The target was a DUF551 domain-containing protein from Eubacteriales.

Target sequence: MKTVKDAPAVAAAPEWISVKEKLPKDDGYNGTVLATDGSIVITAPSSSVTIDGAITHWMSLPEPPKEKE

Starting nanobody, numbered sequentially along the chain: QVQLVESGGGLVQAGGSLRLSCAVSGRTDSVTAVGWFRQAPGKEREFVAGIVWRMGYTYVADSAKGRFTISRDNAKNSVYLQMDSLKPEDTALYYCAANVGSRPIDLMDEDDYNYWGQGTQVTVSS

Structure prediction before any mutation:
């Protein structure tokens, strides 16, 4: 029985990243992020996301959709 | 409906300090964020500092970082802008503004603010 290669990846749901696990700067990300304390969601500069601040989780903004010709 | 009244402006020598106050009244439980903006004659209005009320997140514009501090008094529904090491280029009409209900909130975007005060003048002499 032959091993089948993995199917093409499906789009994953966006996931919140804990500031205790990783900061935007750890990925070299410099831009605007979504940020939250678990109750309120804001957009914030990536540089304002720190371990000891009010933000507990962040995620990068999705890329704009690409138009197919 | 939310009302905002600024106070604490005035004339001060360069290197001096002022504390601006923004008294927030009305349906204050609907307020999510308060920001300070300023406009000098002939210039566009610019963001100075902002605070997300319940979250405690603050952000200060680069031109004011290290000199200005934003804070709030939970008991009085007031937001303060402590301005230290003032420079003549800080001369402007300072407005406070409130965001109600929007998500996500961008503190630096004046279009996210629903209610505005009338402004308080800060003049820094050299």
């Amino acid at each position: 029985m032959k091993t089948v290669k993995d199917a093409p990846a499906v789009a994953a749901a966006p996931e919140w990243i804990s500031v205790k696990e990783k900061l935007p700067k750890d990925d070299g990300y410099n831009g605007t992020v979504l940020a939250t304390d678990g109750s309120i969601v804001i957009t914030a500069p990536s540089s304002s996301v720190t371990i000891d601040g009010a933000i507990t989780h962040w995620m990068s903004l999705p890329e704009p959709p690409k138009e197919k010709e | 409906q939310v009302q905002l009244v600024e106070s604490g402006g005035g004339l001060v020598q360069a290197g001096g300090s002022l504390r601006l106050s923004c008294a927030v009244s009305g349906r204050t439980d609907s307020v999510t964020a308060v920001g300070w903006f300023r406009q000098a004659p002939g210039k566009e209005r610019e963001f100075v500092a902002g605070i997300v009320w319940r979250m405690g997140y603050t952000y200060v514009a680069d031109s004011a970082k290290g000199r200005f501090t934003i804070s709030r008094d939970n008991a009085k529904n007031s937001v303060y802008l402590q301005m230290d090491s003032l420079k003549p280029e800080d001369t402007a009409l300072y407005y406070c503004a409130a965001n109600v209900g929007s998500r996500p909130i961008d503190l630096m975007d004046e279009d996210d603010y629903n209610y505005w005060g009338q402004g308080t003048q800060v003049t820094v002499s050299s």

All structures and binding outcomes here were computed, not measured.

## Round 1: V52Y, M55R and Y59Q

After the CDR2 substitutions V52Y, M55R and Y59Q, the binder was predicted to hold the target far more loosely than the starting design, which remained the reference, meaning the best design so far.

In the reference, binder V52 lay against target I40, and binder Y59 against target P45 and S48. Binder M55 reached across target T36, D37, I42, A54 and I55, a partly hydrophobic patch. The variant could not be placed reliably on the target. Added bulk, a new charge or the loss of a ring could each have been responsible.

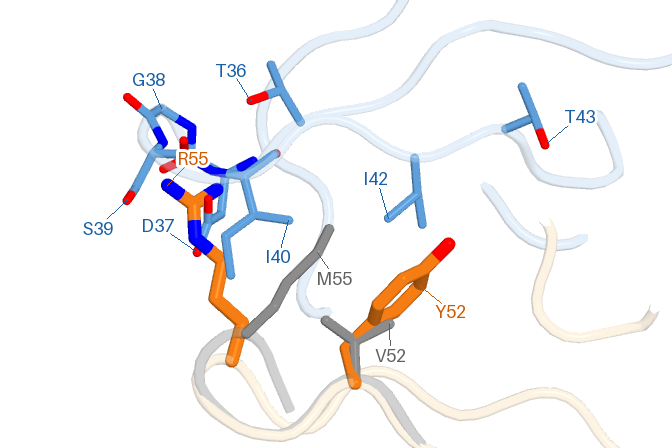
M55R and V52Y are laid onto the earlier design's pose near target T36, D37, I40 and I42, with old side chains gray, new ones orange and target residues blue. In every panel, a dashed line is a polar contact in that particular model; a bond that most other predictions lack is treated as absent in the text.

## Round 2: P104I

P104I in CDR3 was predicted to preserve affinity at about the level of the reference. It was not carried forward.

The proline had rested on target strand residues L34, V41, I42 and T43, whereas isoleucine reached only V41. Nearby, target I40 gained a contact with binder M55 and lost one with binder R54. The proline's broad footprint thus seemed dispensable, at least with another hydrophobic residue in its place.

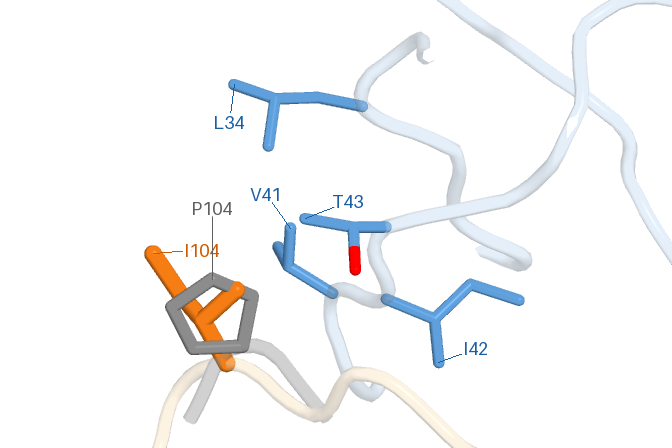
P104I is shown with target L34, V41, I42 and T43.

## Round 3: V52Y

Introduced alone into CDR2, V52Y gave a predicted affinity that was severely compromised, and the reference stood.

Valine had met target I40, a pairing of compact, branched hydrophobic side chains. With tyrosine, no trustworthy complex emerged, plausibly because the ring needed more room than the site offered. This substitution was enough to produce a large loss like that of round 1, although that did not show its two companions there to be harmless.

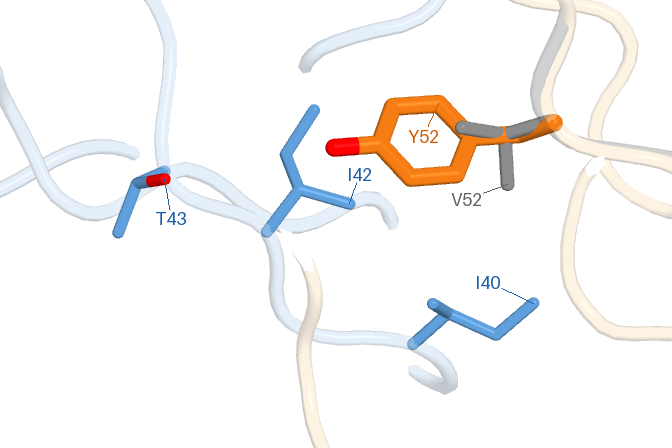
V52Y is laid onto the earlier design's pose beside target I40, I42 and T43.

## Round 4: T32Y, M55K and P104V

The variant with T32Y in CDR1, M55K in CDR2 and P104V in CDR3 appeared, in the prediction, to have lower affinity than the reference. It was set aside.

Binder T32 had contacted target I40, M55 the patch around target I42 and I55, and P104 the target's strands. The new contacts were too uncertain to describe. Lysine may have been costly among nonpolar side chains, despite the nearby target D37, but its effect could not be separated from the others.

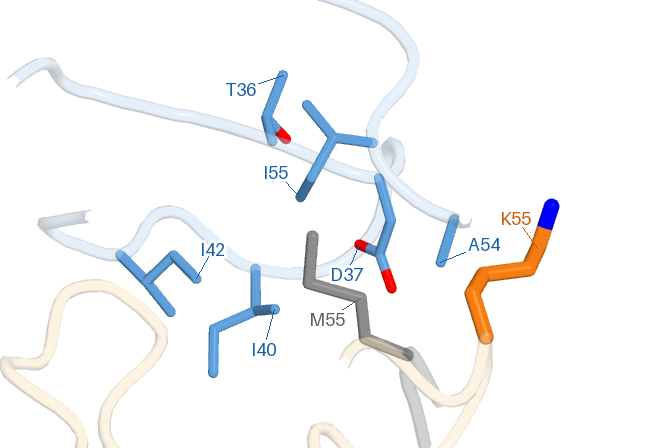
M55K is shown with target T36, D37, I40, I42, A54 and I55.

## Round 5: W53L

After W53L in CDR2, the binder was expected to grip the target more tightly than the reference did, and this variant became the new reference.

Neither tryptophan nor leucine made a persistent contact with the target, so the contacts did not explain the gain. The position lay in the same loop as binder V52 and M55, and a smaller side chain may have changed how that loop settled.

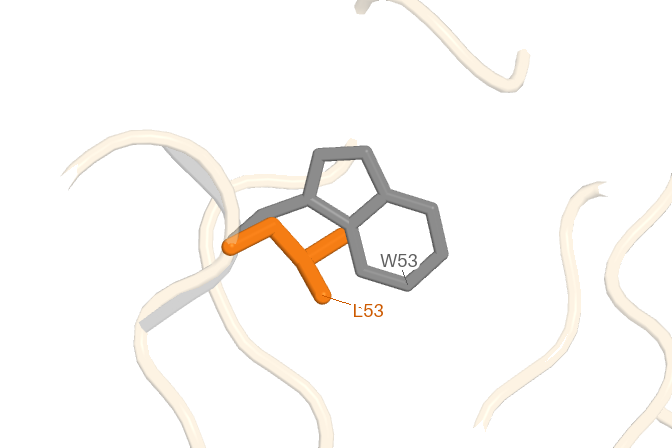
W53L is shown, with no target residue close enough to be drawn.

## Round 6: D111G

Compared with the reference, D111G in CDR3 was predicted to leave affinity about unchanged, and it was not kept.

Neither residue engaged the target consistently. Binder Y59 picked up a contact with target S48, one also seen in the starting design, without evident benefit. The acidic side chain at binder position 111 seemed to contribute little.

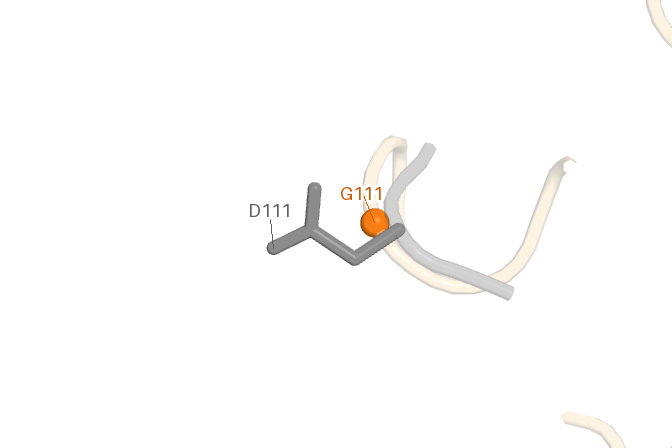
D111G is shown, with no target residue near enough to appear.

## Round 7: M108P

Placed in CDR3, M108P compromised the computed affinity, so the reference kept its methionine.

That methionine had leaned on target P45, whose ring offers a small nonpolar surface. Proline in the binder lost this contact, and a new hydrogen bond from binder R54 to target S39 did not make up the difference. The shorter side chain probably lacked the necessary reach, and proline's backbone constraint may also have mattered.

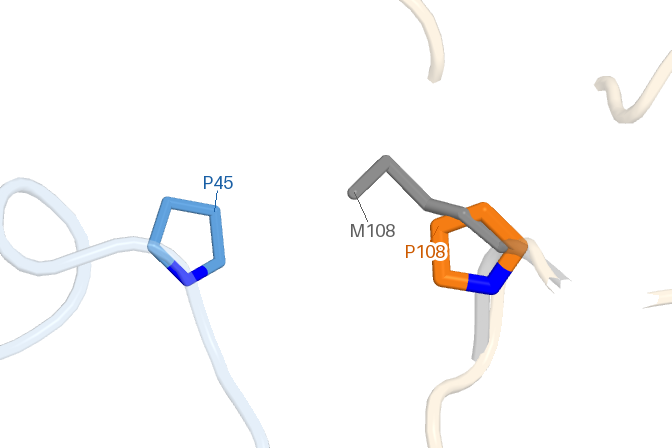
M108P is shown with target P45.

## Round 8: G56R, R103G and I105T

With G56R in CDR2 and R103G and I105T in CDR3, the modelled affinity appeared far lower than that of the reference. None was carried forward.

Binder G56 had only grazed target A54, as binder R103 had target V41. Binder I105 had sat against target I42 while forming backbone hydrogen bonds with target V41 and T43, much as neighbouring strands pair. No dependable binding arrangement was found for the variant. Threonine can make the same backbone bonds, but its polarity, or the removal and addition of glycines in the loops, may have undermined the fit.

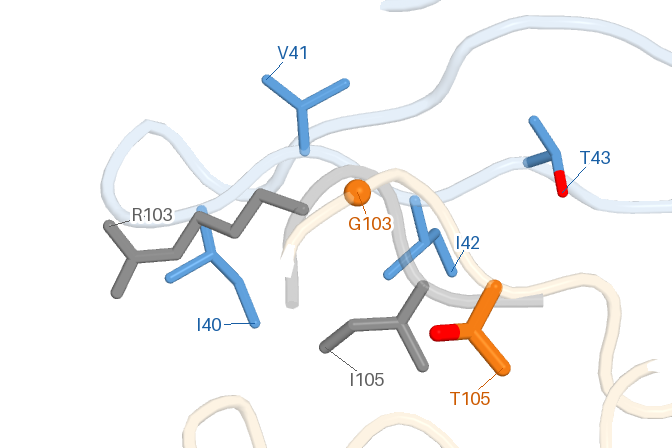
I105T and R103G are shown with target I40, V41, I42 and T43.

## Round 9: Y57F

After Y57F in CDR2, the binder was predicted to hold on more loosely than the reference, which stayed in place.

Phenylalanine retained the tyrosine's packing against target I42, A44, S48 and I55 but lost its hydrogen bond to target S48. Because the two residues differ only by a hydroxyl, this was an unusually clean comparison. It suggested that the polar bond added something beyond the ring's hydrophobic contact.

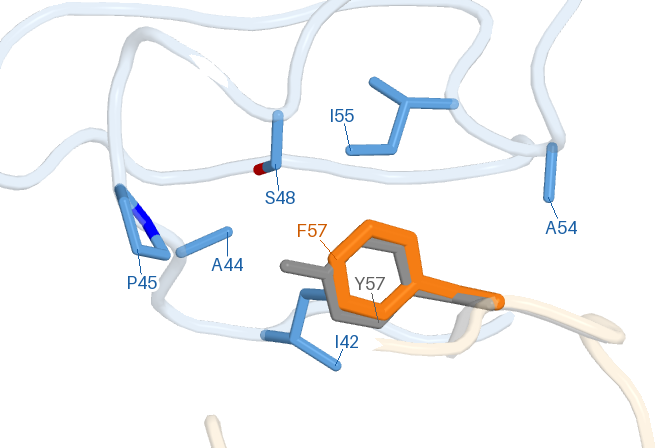
Y57F is shown with target I42, A44, S48 and I55 among its neighbours.

## Round 10: T32P, R54K and D109N

Together, T32P in CDR1, R54K in CDR2 and D109N in CDR3 were predicted to enhance affinity. All three joined W53L in the new reference.

Binder T32 and R54 had by now only brushed target I40. P32 had no lasting contact, K54 kept the light touch, and binder position 109 had no steady partner before or after. These small differences did not account for the gain, and no single substitution could be credited.

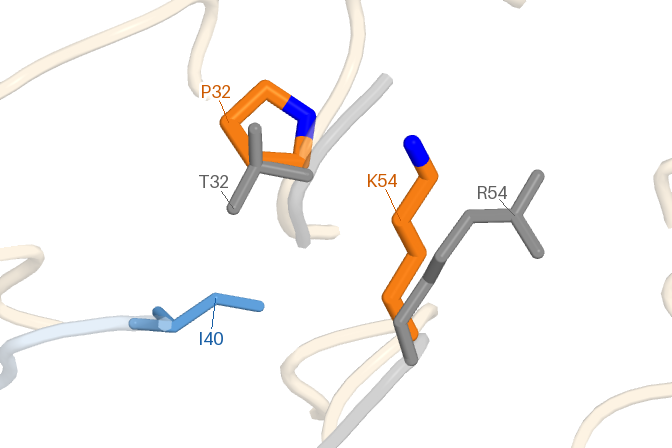
R54K and T32P are shown with target I40.

## Round 11: Y57V

Introduced into CDR2, Y57V left the predicted affinity greatly weakened, and it was discarded.

In the reference, the tyrosine covered target I42, S48 and I55 and hydrogen-bonded to S48. The valine variant had no well-defined position on the target. Since removing only the hydroxyl in round 9 had cost less, the ring itself probably mattered too: valine is hydrophobic, but likely too short to span this surface.

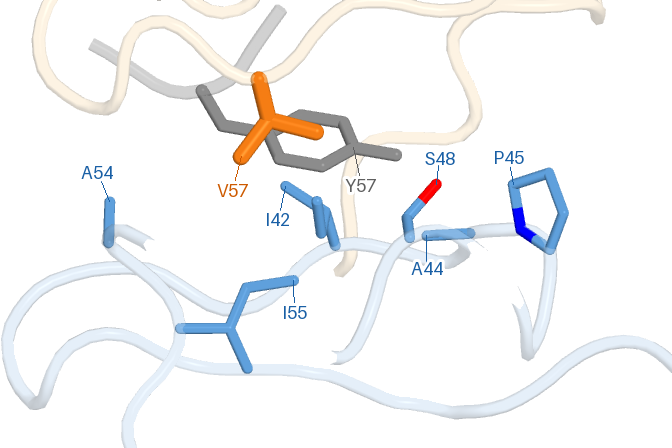
Y57V is shown with target I42, A44, P45, S48, A54 and I55.

## Round 12: Y59P

Judging by the prediction, the affinity of the Y59P variant was far lower than that of the reference, which was retained.

This CDR2 tyrosine had rested against target P45, and after the substitution the complex could not be modelled with confidence. Proline removes both the phenolic side chain and the backbone NH, so lost packing and a distorted backbone were both reasonable explanations.

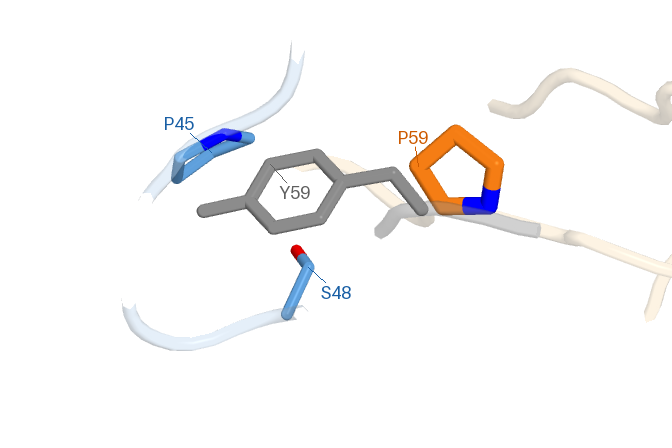
Y59P is shown with target P45 and S48.

## Round 13: M108F

After M108F in CDR3, the binder was computed to hold the target more tightly than the reference did. The substitution was carried forward into a new reference.

Phenylalanine kept the methionine's contact with target P45, and aromatic faces often pack well against proline rings. Elsewhere, binder R103 settled onto target V41, binder D106 gained a hydrogen bond to target T43, and binder V52 shifted from target I40 to I42. The gain may therefore have reflected both better local packing and a wider adjustment. Read with round 7, it suggested that this position needed a sizeable hydrophobic side chain.

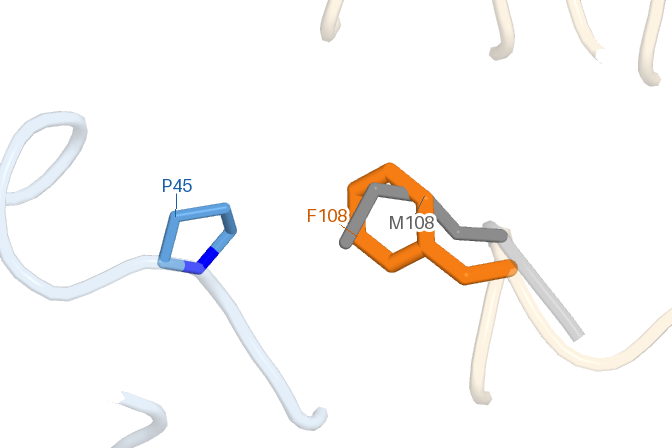
M108F is shown with target P45.

## Round 14: Y59F

Relative to the reference, Y59F in CDR2 was predicted to reduce affinity sharply, and the tyrosine stayed.

Binder Y59 had lain against target P45 and S48, whereas the variant yielded no credible placement. The tyrosine had shown no hydrogen bond to the target, so its contacts did not explain so large a loss. Its hydroxyl may have supported the binder's own structure or suited a partly exposed site, and proline in round 12 had lacked that group too.

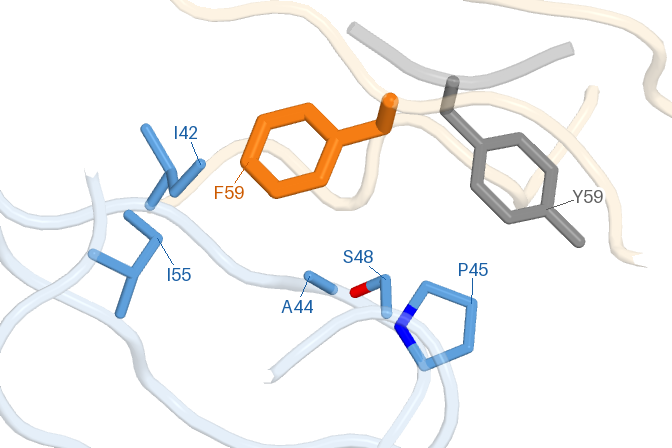
Y59F is shown with target I42, A44, P45, S48 and I55.

## Round 15: Y57L, D106N and F108Y

Introduced together, Y57L in CDR2 and D106N and F108Y in CDR3 badly compromised the expected affinity. The reference was unchanged.

Binder Y57 had supplied broad packing and the hydrogen bond to target S48, D106 the bond to target T43, and F108 the contact with target P45. How the variant would sit was unresolved. Earlier rounds made the loss of Y57 a likely contributor, but the other two substitutions could not be judged separately.

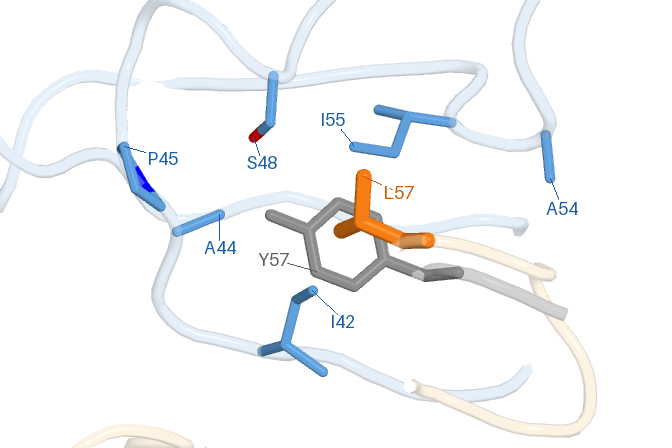
Y57L is shown with target I42, A44, P45, S48, A54 and I55.

## Round 16: K54Q

The K54Q variant's modelled affinity appeared lower than that of the reference, so lysine was kept.

At this CDR2 position, both lysine and glutamine only skimmed target I40, leaving the loss unexplained by contacts. Glutamine removed a positive charge that lysine and the original arginine shared. A longer-range attraction to acidic target residues such as D37 was one possible reason.

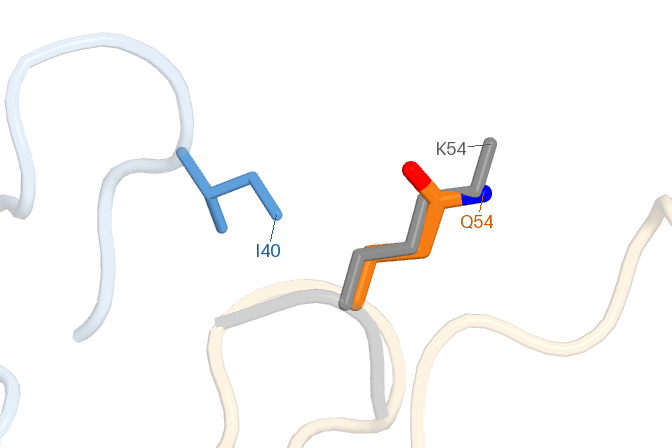
K54Q is shown with target I40.

## Round 17: Y57F, I105Y and F108M

After Y57F in CDR2 and I105Y and F108M in CDR3, the binder was predicted to hold on far more loosely than the reference. The variant was dropped.

Y57F removed the hydroxyl that had bonded to target S48, and F108M reversed the favorable change at target P45. I105Y put a large ring where the binder's backbone had paired with target V41 and T43. No reliable structure of the complex resulted. The first two choices had already fared worse in single comparisons, so any added cost of I105Y remained uncertain.

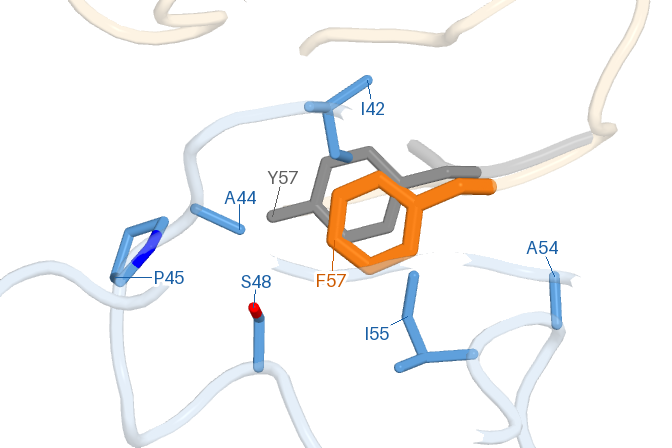
Y57F is shown with target I42, A44, P45, S48, A54 and I55.

## The final design

The best design overall was the reference from round 13, carrying T32P, W53L, R54K, M108F and D109N. It was predicted to bind far better than the starting nanobody, with moderate confidence in the modelled interface.

Final sequence: QVQLVESGGGLVQAGGSLRLSCAVSGRTDSVPAVGWFRQAPGKEREFVAGIVLKMGYTYVADSAKGRFTISRDNAKNSVYLQMDSLKPEDTALYYCAANVGSRPIDLFNEDDYNYWGQGTQVTVSS

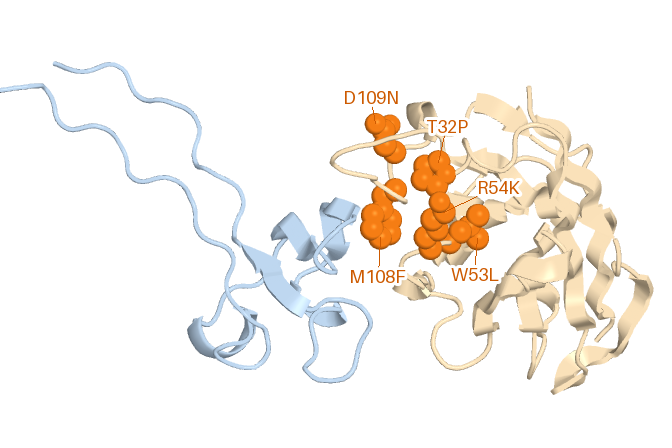
The whole final complex is shown with the target pale blue, the binder pale orange and the side chains that differ from the start as orange spheres.

The predictions favored a binder that used CDR2 and CDR3 to cover the target's largely hydrophobic stretch from I40 to P45, along with nearby S48 and I55. In CDR2, they favored a compact valine at 52 and tyrosines at 57 and 59, with Y57 hydrogen-bonded to target S48. Binder M55 covered a broad patch but was never changed alone. At the margins, leucine was preferred to tryptophan at binder position 53, and lysine to glutamine at 54.

In CDR3, the favored arrangement paired the backbone of binder I105 with target V41 and T43, supported by binder R103, P104 and D106. Binder position 104 tolerated isoleucine, while 108 did best with phenylalanine against target P45. By these predictions, the binder changes to avoid were a bulky ring at 52, loss of the positive charge at 54, proline at 59 or 108, and removal of even the hydroxyl from Y57 or Y59.